# Designing a nanobody against a TACK-group nuclease domain

A surface that sets oily aromatic rings beside histidines and other polar groups poses a chemical problem. A binder must cover the rings without stranding groups that would otherwise hydrogen-bond to water. Here that surface belongs to a Phage-Barnase-EndoU-ColicinE5/D-RelE like nuclease 2 domain-containing protein from the TACK group, and the binder is a 114-residue nanobody. Every structure and outcome below is computed, and none is measured in the lab.

Target sequence: MPFVFETAAYDGKIIRLTETQWLHVVFFHPELEGEQKKMKEVLENPEIVVRGATEDTKICYKFYPSTPVASKYLAVVVKVLDREGFIVTSYFTEGVRRGEVLWRKTAS

Starting nanobody: QVQLVESGGGLVQAGGSLRLSCAASGSISSFYGSGWYRQAPGKQRELVAAINKKSQLMYADSVKGRFTLSRDNAKNTVYLQMNSLKPEDTAVYYCNVIYGGEYWGQGTQVTVSS

The two are predicted to dock like this:
Amino acid sequence: MPFVFETAAYDGKIIRLTETQWLHVVFFHPELEGEQKKMKEVLENPEIVVRGATEDTKICYKFYPSTPVASKYLAVVVKVLDREGFIVTSYFTEGVRRGEVLWRKTAS
Amino acid sequence: QVQLVESGGGLVQAGGSLRLSCAASGSISSFYGSGWYRQAPGKQRELVAAINKKSQLMYADSVKGRFTLSRDNAKNTVYLQMNSLKPEDTAVYYCNVIYGGEYWGQGTQVTVSS
């Protein structure tokens, strides 16, 4: 399965984006076309990470002052395994999902 | 929070029809997109039919001409009309809706017997 990209996330896990998952993102969130670099940045340096809809998913968030839409947070949803993971979806959003905080960037 | 209620699955003979419904409720006034996906045992979840916020439609090649996606905005409900069903259509069918994020249902089983 070819990958659009892979990167080492903030916690050292290798996270991959497949072509199938990329088509899903662009179809439902066409404003993300061409924003793969921001998706990598969110995985590498998120501001906050919360648990997703299931035990094995998490959502990484980062604020961007300039986006193609009104919403300024980029969310990247990841399904996690022991040492690796895959992007499920990504979208711009107005705020961080309520729930268990898994990781937060320290002020330094 | 948006809640999705999927219905309309079940057991049907090959050649038959089913209509799946995905009703969105909760803190939602309308949604910008929706789709149906399916997953058979041991296989990856695949797109079946979807509509995005630009009203563009997409169908998997395997269902074109047999399945029709439609939407009732007044009820915040998306339908999948499945005609000429085949045993290969057997899967759990999941809906999603797009509203400031993505929301997914729990799935409904469709079983097509020969």

Numbering runs sequentially along each chain and follows no antibody scheme. At the start, the binder's CDR2 loop meets target F27, F28, P30 and E31. Framework Y37 hydrogen-bonds to target H24, while in CDR3, I98 rests on target F28 and E102 hydrogen-bonds to target H24, H29 and T89. Each round makes substitutions in the incumbent, the best binder so far, and compares the result with it.

Round 1. Should we expect S34A, K54G and Q56S to leave binding intact, or change it? Prediction: change it, for the worse. In the incumbent, binder K54 lies against target P30, while S34 and Q56 only graze target F28 and F27, respectively. The variant has no reliable pose, so its contacts cannot be read. Losing the lysine's packing may matter, but the three substitutions cannot be separated. The starting design stays.

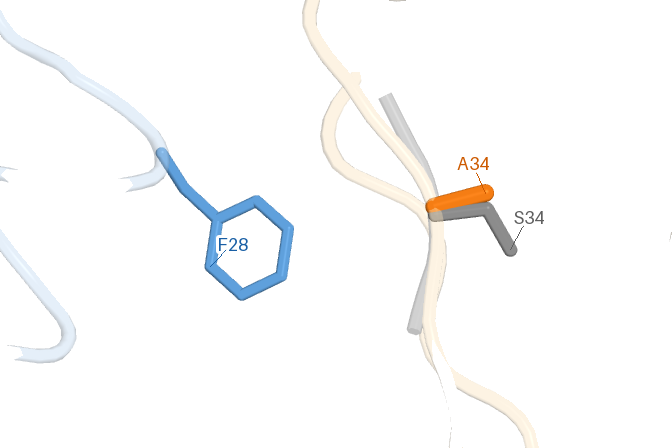
S34A near target F28, with the variant laid onto the earlier pose, the old side chain gray, the new one orange and the target's residues blue. Dashes in these pictures mark polar contacts in a single prediction; some don't hold up in repeat predictions, and the text doesn't count them.

Round 2. What do M58F, I98D and G101E mean for target engagement? Prediction: probably stronger engagement. The binder shifts its pose. In CDR2, F58 packs against target F27, as the methionine did. In CDR3, D98 keeps the contact with target F28 and adds hydrogen bonds to target H24, H29 and T89, a plausible fit of a carboxylate to histidine and hydroxyl donors. Binder G101 only brushed target Y91, but E101 reaches target G52, A53 and I59, hydrogen-bonds to T57 and the A53 backbone, and forms a salt bridge with R97.

Elsewhere, binder Y32 meets target H29, binder N52 meets target F28, and the backbone of binder G100 bonds to target Y91. Binder K53 lets go of target P30 and E31, and E102 loses its bond to target H29. No one substitution can take the credit yet, and all three carry forward.

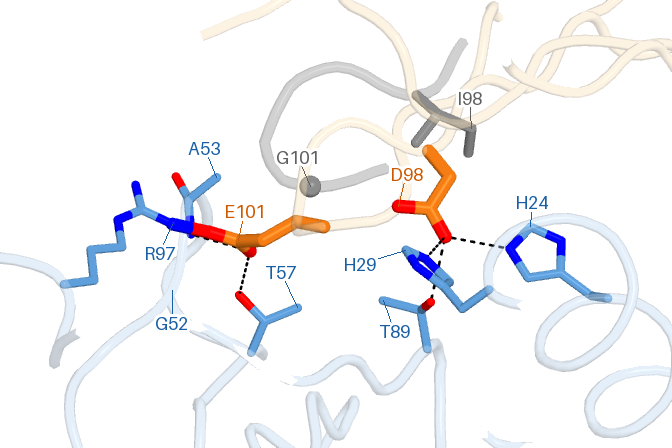
G101E and I98D among target H24, H29, A53, T57, T89 and R97, with the old binder laid onto the new pose.

Round 3. Does D98I reduce how well the binder holds the target? Prediction: yes, the hold is reduced. Isoleucine still packs against target F28 but cannot hydrogen-bond to target H24, H29 or T89. The pose moves, costing binder G100 its bond to target Y91 and binder E101 its packing on target G52 and I59. This lone reversal isolates the aspartate's value and suggests that it also positions the rest of the loop. D98 stays.

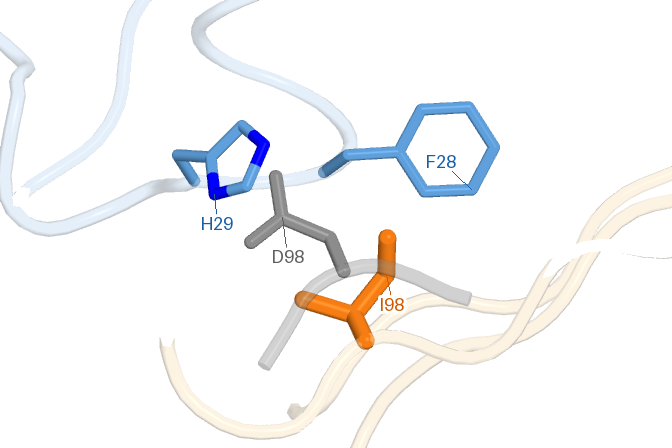
D98I beside target F28 and H29, with the old binder laid onto the new pose.

Round 4. Will Y32W, I51E and N52I preserve binding, or alter it? Prediction: alter it, much for the worse. In the incumbent, binder Y32 leans on target H29, and I51 skims target F27 and F28. Binder N52 packs against both rings and hydrogen-bonds to the F27 backbone, which an isoleucine side chain cannot do. That loss, the larger ring at 32 or the new charge at 51 could each contribute, but the variant has no dependable placement to inspect. The incumbent stands.

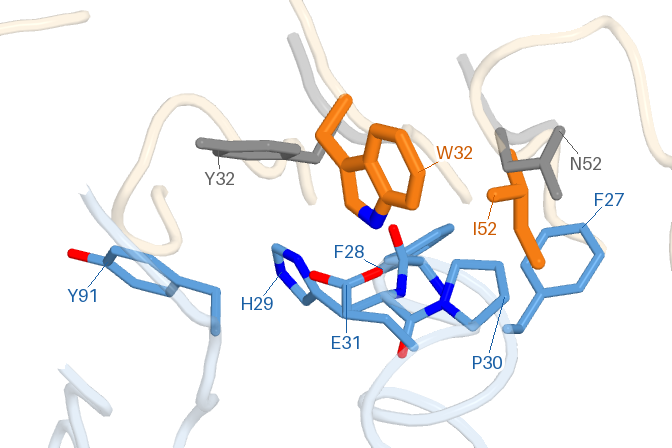
Y32W and N52I near target F27, F28, H29 and P30, with the variant laid onto the earlier pose.

Round 5. What is the consequence of E102S for target engagement? Prediction: probably weaker engagement. In CDR3, binder E102 hydrogen-bonds to target Q21 and packs against target H24 and V88. Serine keeps only the V88 contact, presumably because it is too short to reach the helix carrying the other two. E102 is retained.

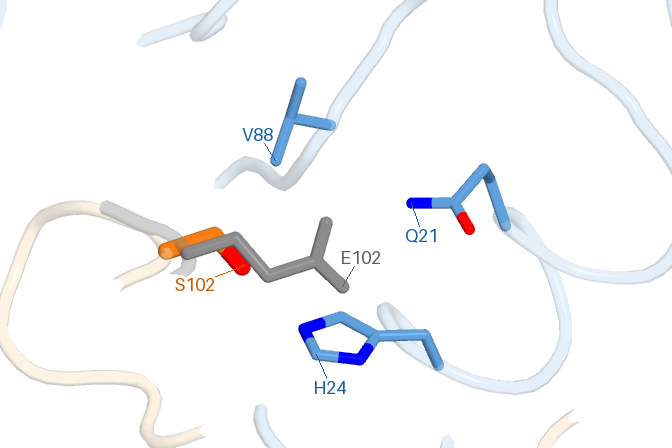
E102S with target Q21, H24 and V88.

Round 6. Do I51M, N52I and N96I loosen the binder's hold? Prediction: yes, the hold is greatly reduced. Binder I51 only skirts target F27 and F28, and N96 in CDR3 only skirts target H24 and F28. N52I again removes the amide that bonds to the target's F27 backbone. No trustworthy pose emerges. N52I is shared with round 4, which makes it a suspect without proving the case. None is kept.

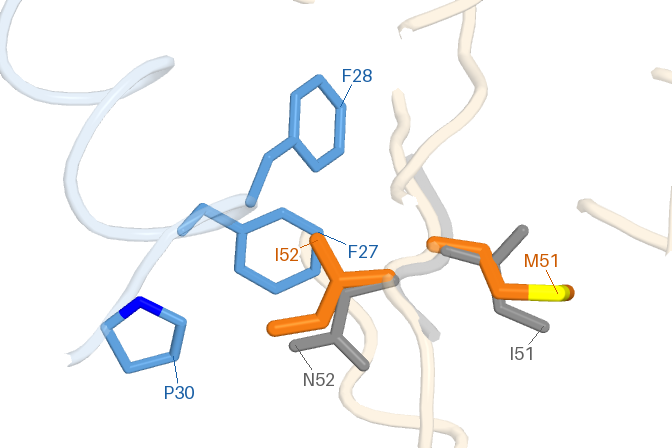
N52I and I51M near target F27, F28 and P30, with the variant laid onto the earlier pose.

Round 7. Should we expect A50V to leave binding as it is, or change it? Prediction: change it, greatly for the worse. The methyl group of binder A50 in CDR2 sits against target F27 and F28. Valine is also hydrophobic, yet this single substitution leaves no convincing pose. Its branching right next to the backbone may be hard to accommodate against the two rings. Alanine remains.

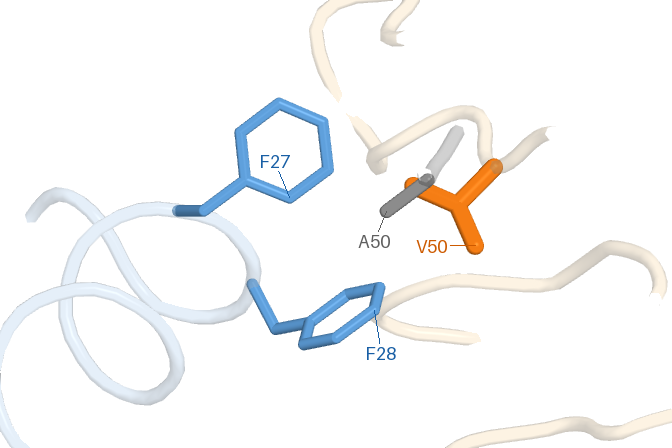
A50V beside target F27 and F28.

Round 8. What follows from S55G for target engagement? Prediction: probably little or no change. Neither serine nor glycine at this CDR2 position makes lasting contact with the target, so the lost hydroxyl apparently has no job at the interface. The incumbent keeps S55.

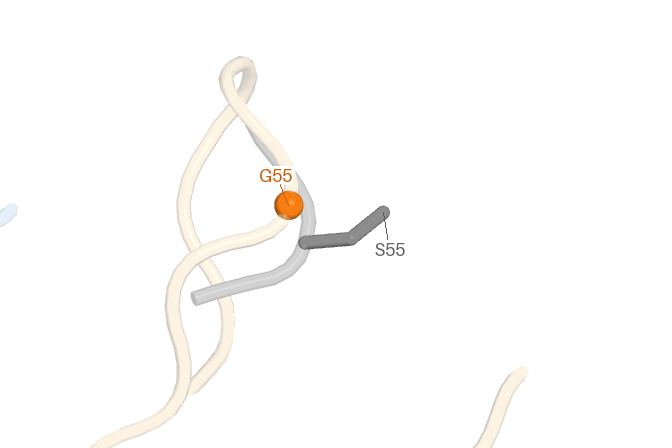
S55G, with no target residue near enough to be drawn.

Round 9. Do Y32E, G33Y and L57Y weaken the hold on the target? Prediction: yes, by a large margin. In CDR1, binder Y32 gives up the ring that rests on target H29, and G33, which just reaches target F28, gains a bulky side chain. In CDR2, L57 has only a glancing contact with target F27. Lost packing and crowding are both possible, but the variant's placement is too uncertain to tell. All three are dropped.

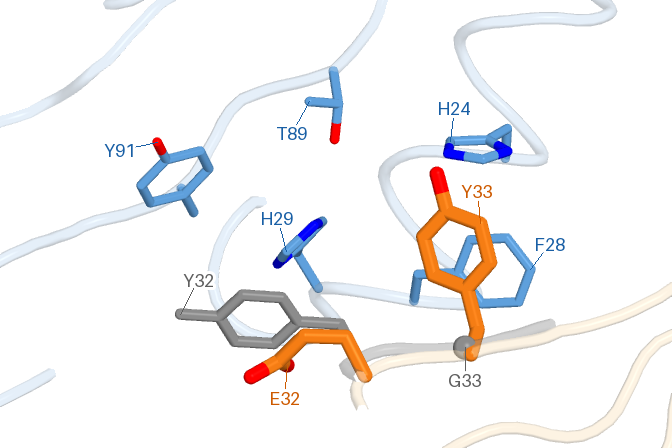
Y32E and G33Y near target H24, F28, H29 and Y91, with the variant laid onto the earlier pose.

Round 10. Will G33W, D98F and E102T leave binding intact, or change it? Prediction: change it, much for the worse. The variant finds no secure pose. It loses the D98 carboxylate that bonds to target H24, H29 and T89, shortens the side chain that reaches target Q21, and puts a large ring at binder position 33, near target F28. Rounds 3 and 5 make the first two changes likely liabilities, though their shares here are unknown. The incumbent stays.

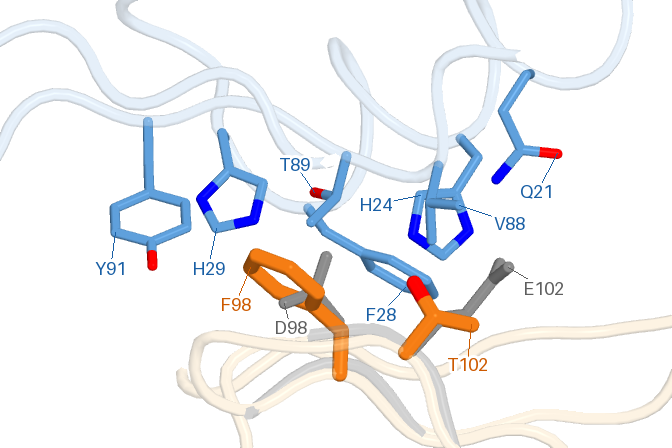
D98F and E102T near target Q21, H24, F28, H29 and T89, with the variant laid onto the earlier pose.

Round 11. What do I28L, S34V and Q56S do to target engagement? Prediction: probably much stronger engagement. Binder position 28 in CDR1 has no steady contact before or after, and V34 grazes target F28 just as serine did. In CDR2, S56 now packs against target F27, which glutamine scarcely reached. These contacts hardly explain so large a gain, and better packing within the nanobody is only a guess. Q56S also appears in round 1 with different companions and the opposite result, so the credit belongs to the set. All three join the incumbent.

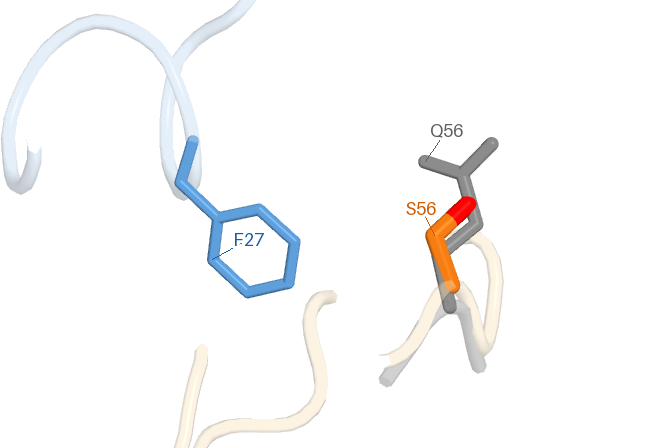
Q56S beside target F27.

Round 12. Do F31V, F58M and Y99D reduce the binder's hold? Prediction: no, the hold is about the same. Binder position 31 in CDR1 stays clear of the target, and M58 covers target L23 and F27 as phenylalanine does. In CDR3, Y99D gives up a faint contact with target R97. A level result could mean three neutral substitutions or effects that cancel. The incumbent is unchanged.

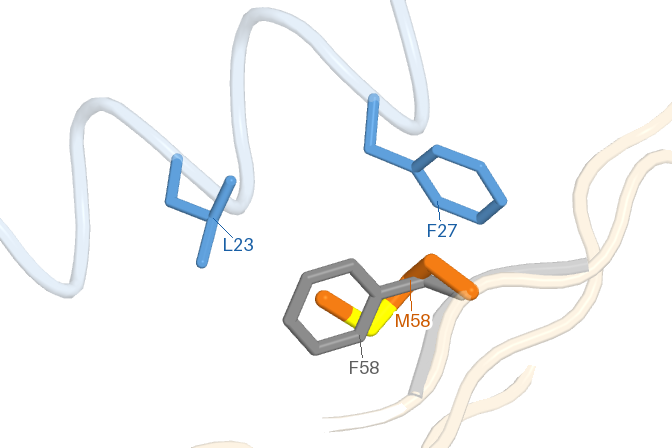
F58M with target L23 and F27.

Round 13. Should we expect Y99D alone to preserve binding, or change it? Prediction: change it, for the better. Binder Y99 brushes target R97, whereas D99 has no persistent target contact. Its neighbor D98 gains packing against target H24 as E102 loses it. The benefit therefore seems indirect, perhaps through loop shape or a distant attraction to the arginine. It also suggests that F31V and F58M together offset a gain in round 12. D99 carries forward.

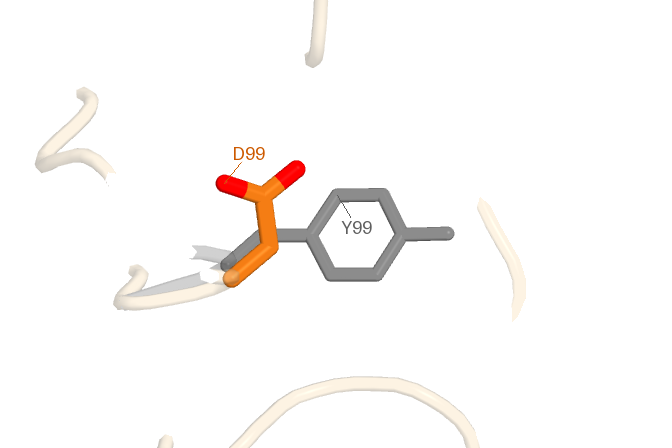
Y99D, with no target residue close enough to be shown.

Round 14. How do G33D, N96R and Y103D affect target engagement? Prediction: probably far weaker engagement. Binder D33 presses on target F28, which glycine only skimmed, placing a charge against an oily ring. R96 loses the asparagine's light contact with target H24 and F28, and D103 loses the tyrosine's packing on target A53. The pose shifts: binder L47 moves from target L23 to F28, Y32 leaves target H29, and Y37 loses its bond to target H24. The new contacts apparently cannot repay these losses, and the set is discarded.

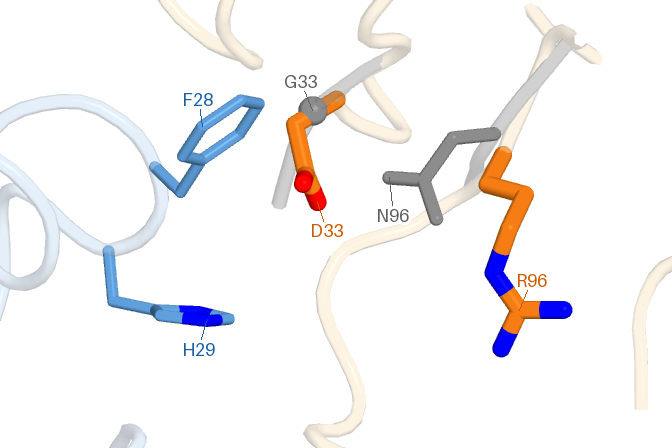
G33D and N96R near target F28 and H29, with the old binder laid onto the new pose.

Round 15. Does A50F lessen the hold on the target? Prediction: yes, the hold is reduced. Binder F50 keeps alanine's contacts with target F27 and F28 and adds target H24, so touching more of the target is no guarantee of improvement. The larger phenylalanine escapes the collapse seen with valine, which suggests that shape matters here as well as size. Alanine is still preferred.

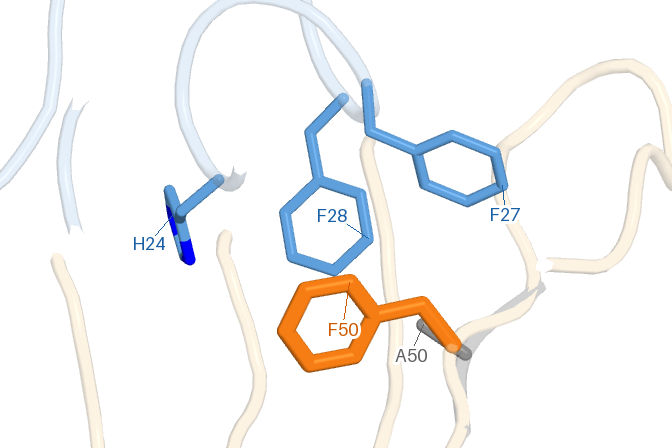
A50F with target H24, F27 and F28.

Round 16. Will V34P, K54G and F58K leave binding intact, or alter it? Prediction: alter it, greatly for the worse. In the incumbent, binder V34 grazes target F28, K54 has no steady contact, and F58 covers target L23 and F27. Lysine would bring a charge to that hydrophobic patch, while proline and glycine could disturb the backbone. With no credible pose, these remain conjectures. The incumbent stands.

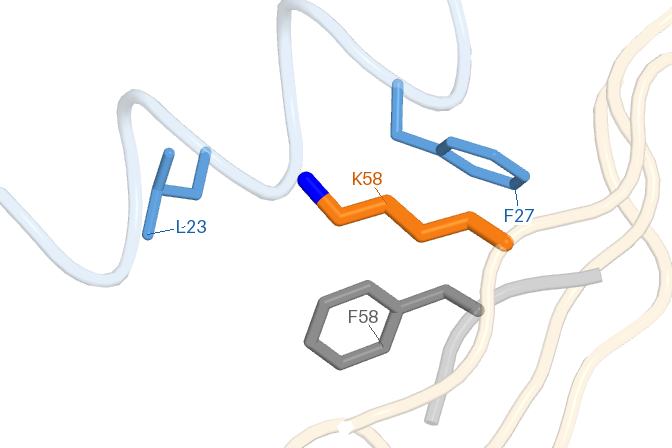
F58K near target L23 and F27.

Round 17. What is the consequence of N52I, N96M and E102Q for target engagement? Prediction: probably much weaker engagement. Binder position 52 again loses its means of bonding to the target's F27 backbone. Methionine replaces N96 at the edge of target H24 and F28, and glutamine removes the charge from E102, which bonds to target Q21 and rests on V88. The variant cannot be placed with confidence. Every variant carrying N52I fares badly, though it is never tested alone. None of the three is adopted.

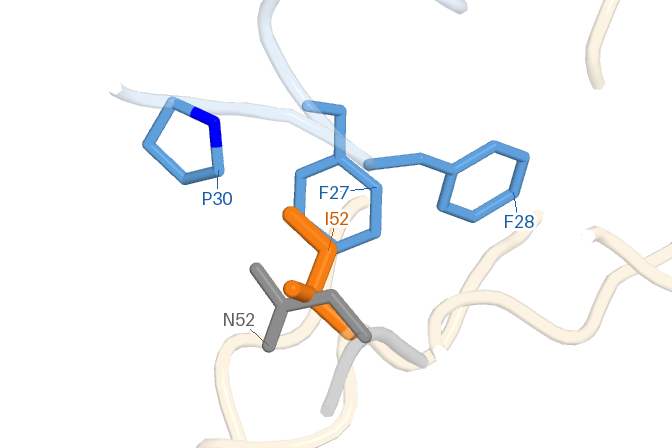
N52I near target F27, F28 and P30, with the variant laid onto the earlier pose.

The best design overall is the incumbent from round 13, carrying I28L, S34V, Q56S, M58F, I98D, Y99D and G101E. Its modelled interface is confident, and it is predicted to bind far better than the start.

Final nanobody: QVQLVESGGGLVQAGGSLRLSCAASGSLSSFYGVGWYRQAPGKQRELVAAINKKSSLFYADSVKGRFTLSRDNAKNTVYLQMNSLKPEDTAVYYCNVDDGEEYWGQGTQVTVSS

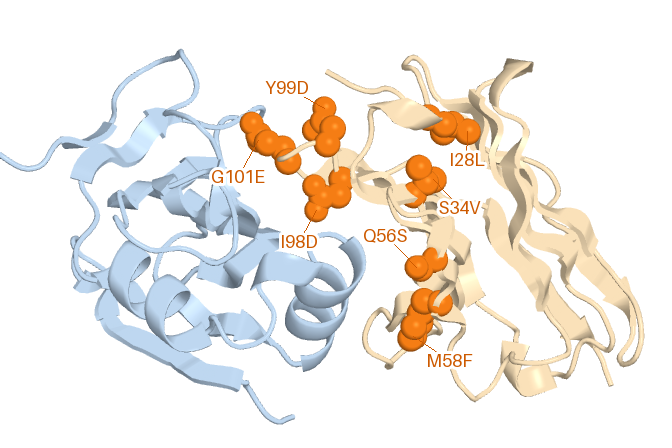
The whole final complex, with the target pale blue, the binder pale orange and the side chains that differ from the start as orange spheres.

What does this target want from a binder? On its polar side, the predictions favor acidic CDR3 side chains with the right reach: D98 for target H24, H29 and T89, and E102 for target Q21. Single substitutions support both, and also support aspartate over tyrosine at binder position 99. E101, which pairs with target R97 and the A53 backbone, is supported only as part of a set.

Around target L23, F27 and F28, the predictions favor a close, uncharged fit: a small A50, an N52 amide that can bond to the target backbone, and a hydrophobic F58. S56 belongs here too, arriving with L28 and V34 in a large gain. Binder Y32, Y37, L47 and Y103 add contacts with target H29, H24, L23 and A53, respectively.

The predictions argue against isoleucine at binder position 98, serine at 102, and valine or phenylalanine at 50. Less certainly, since these changes only come in groups, they discourage replacing G33, N52 or N96 and putting a charge against the target's exposed phenylalanines.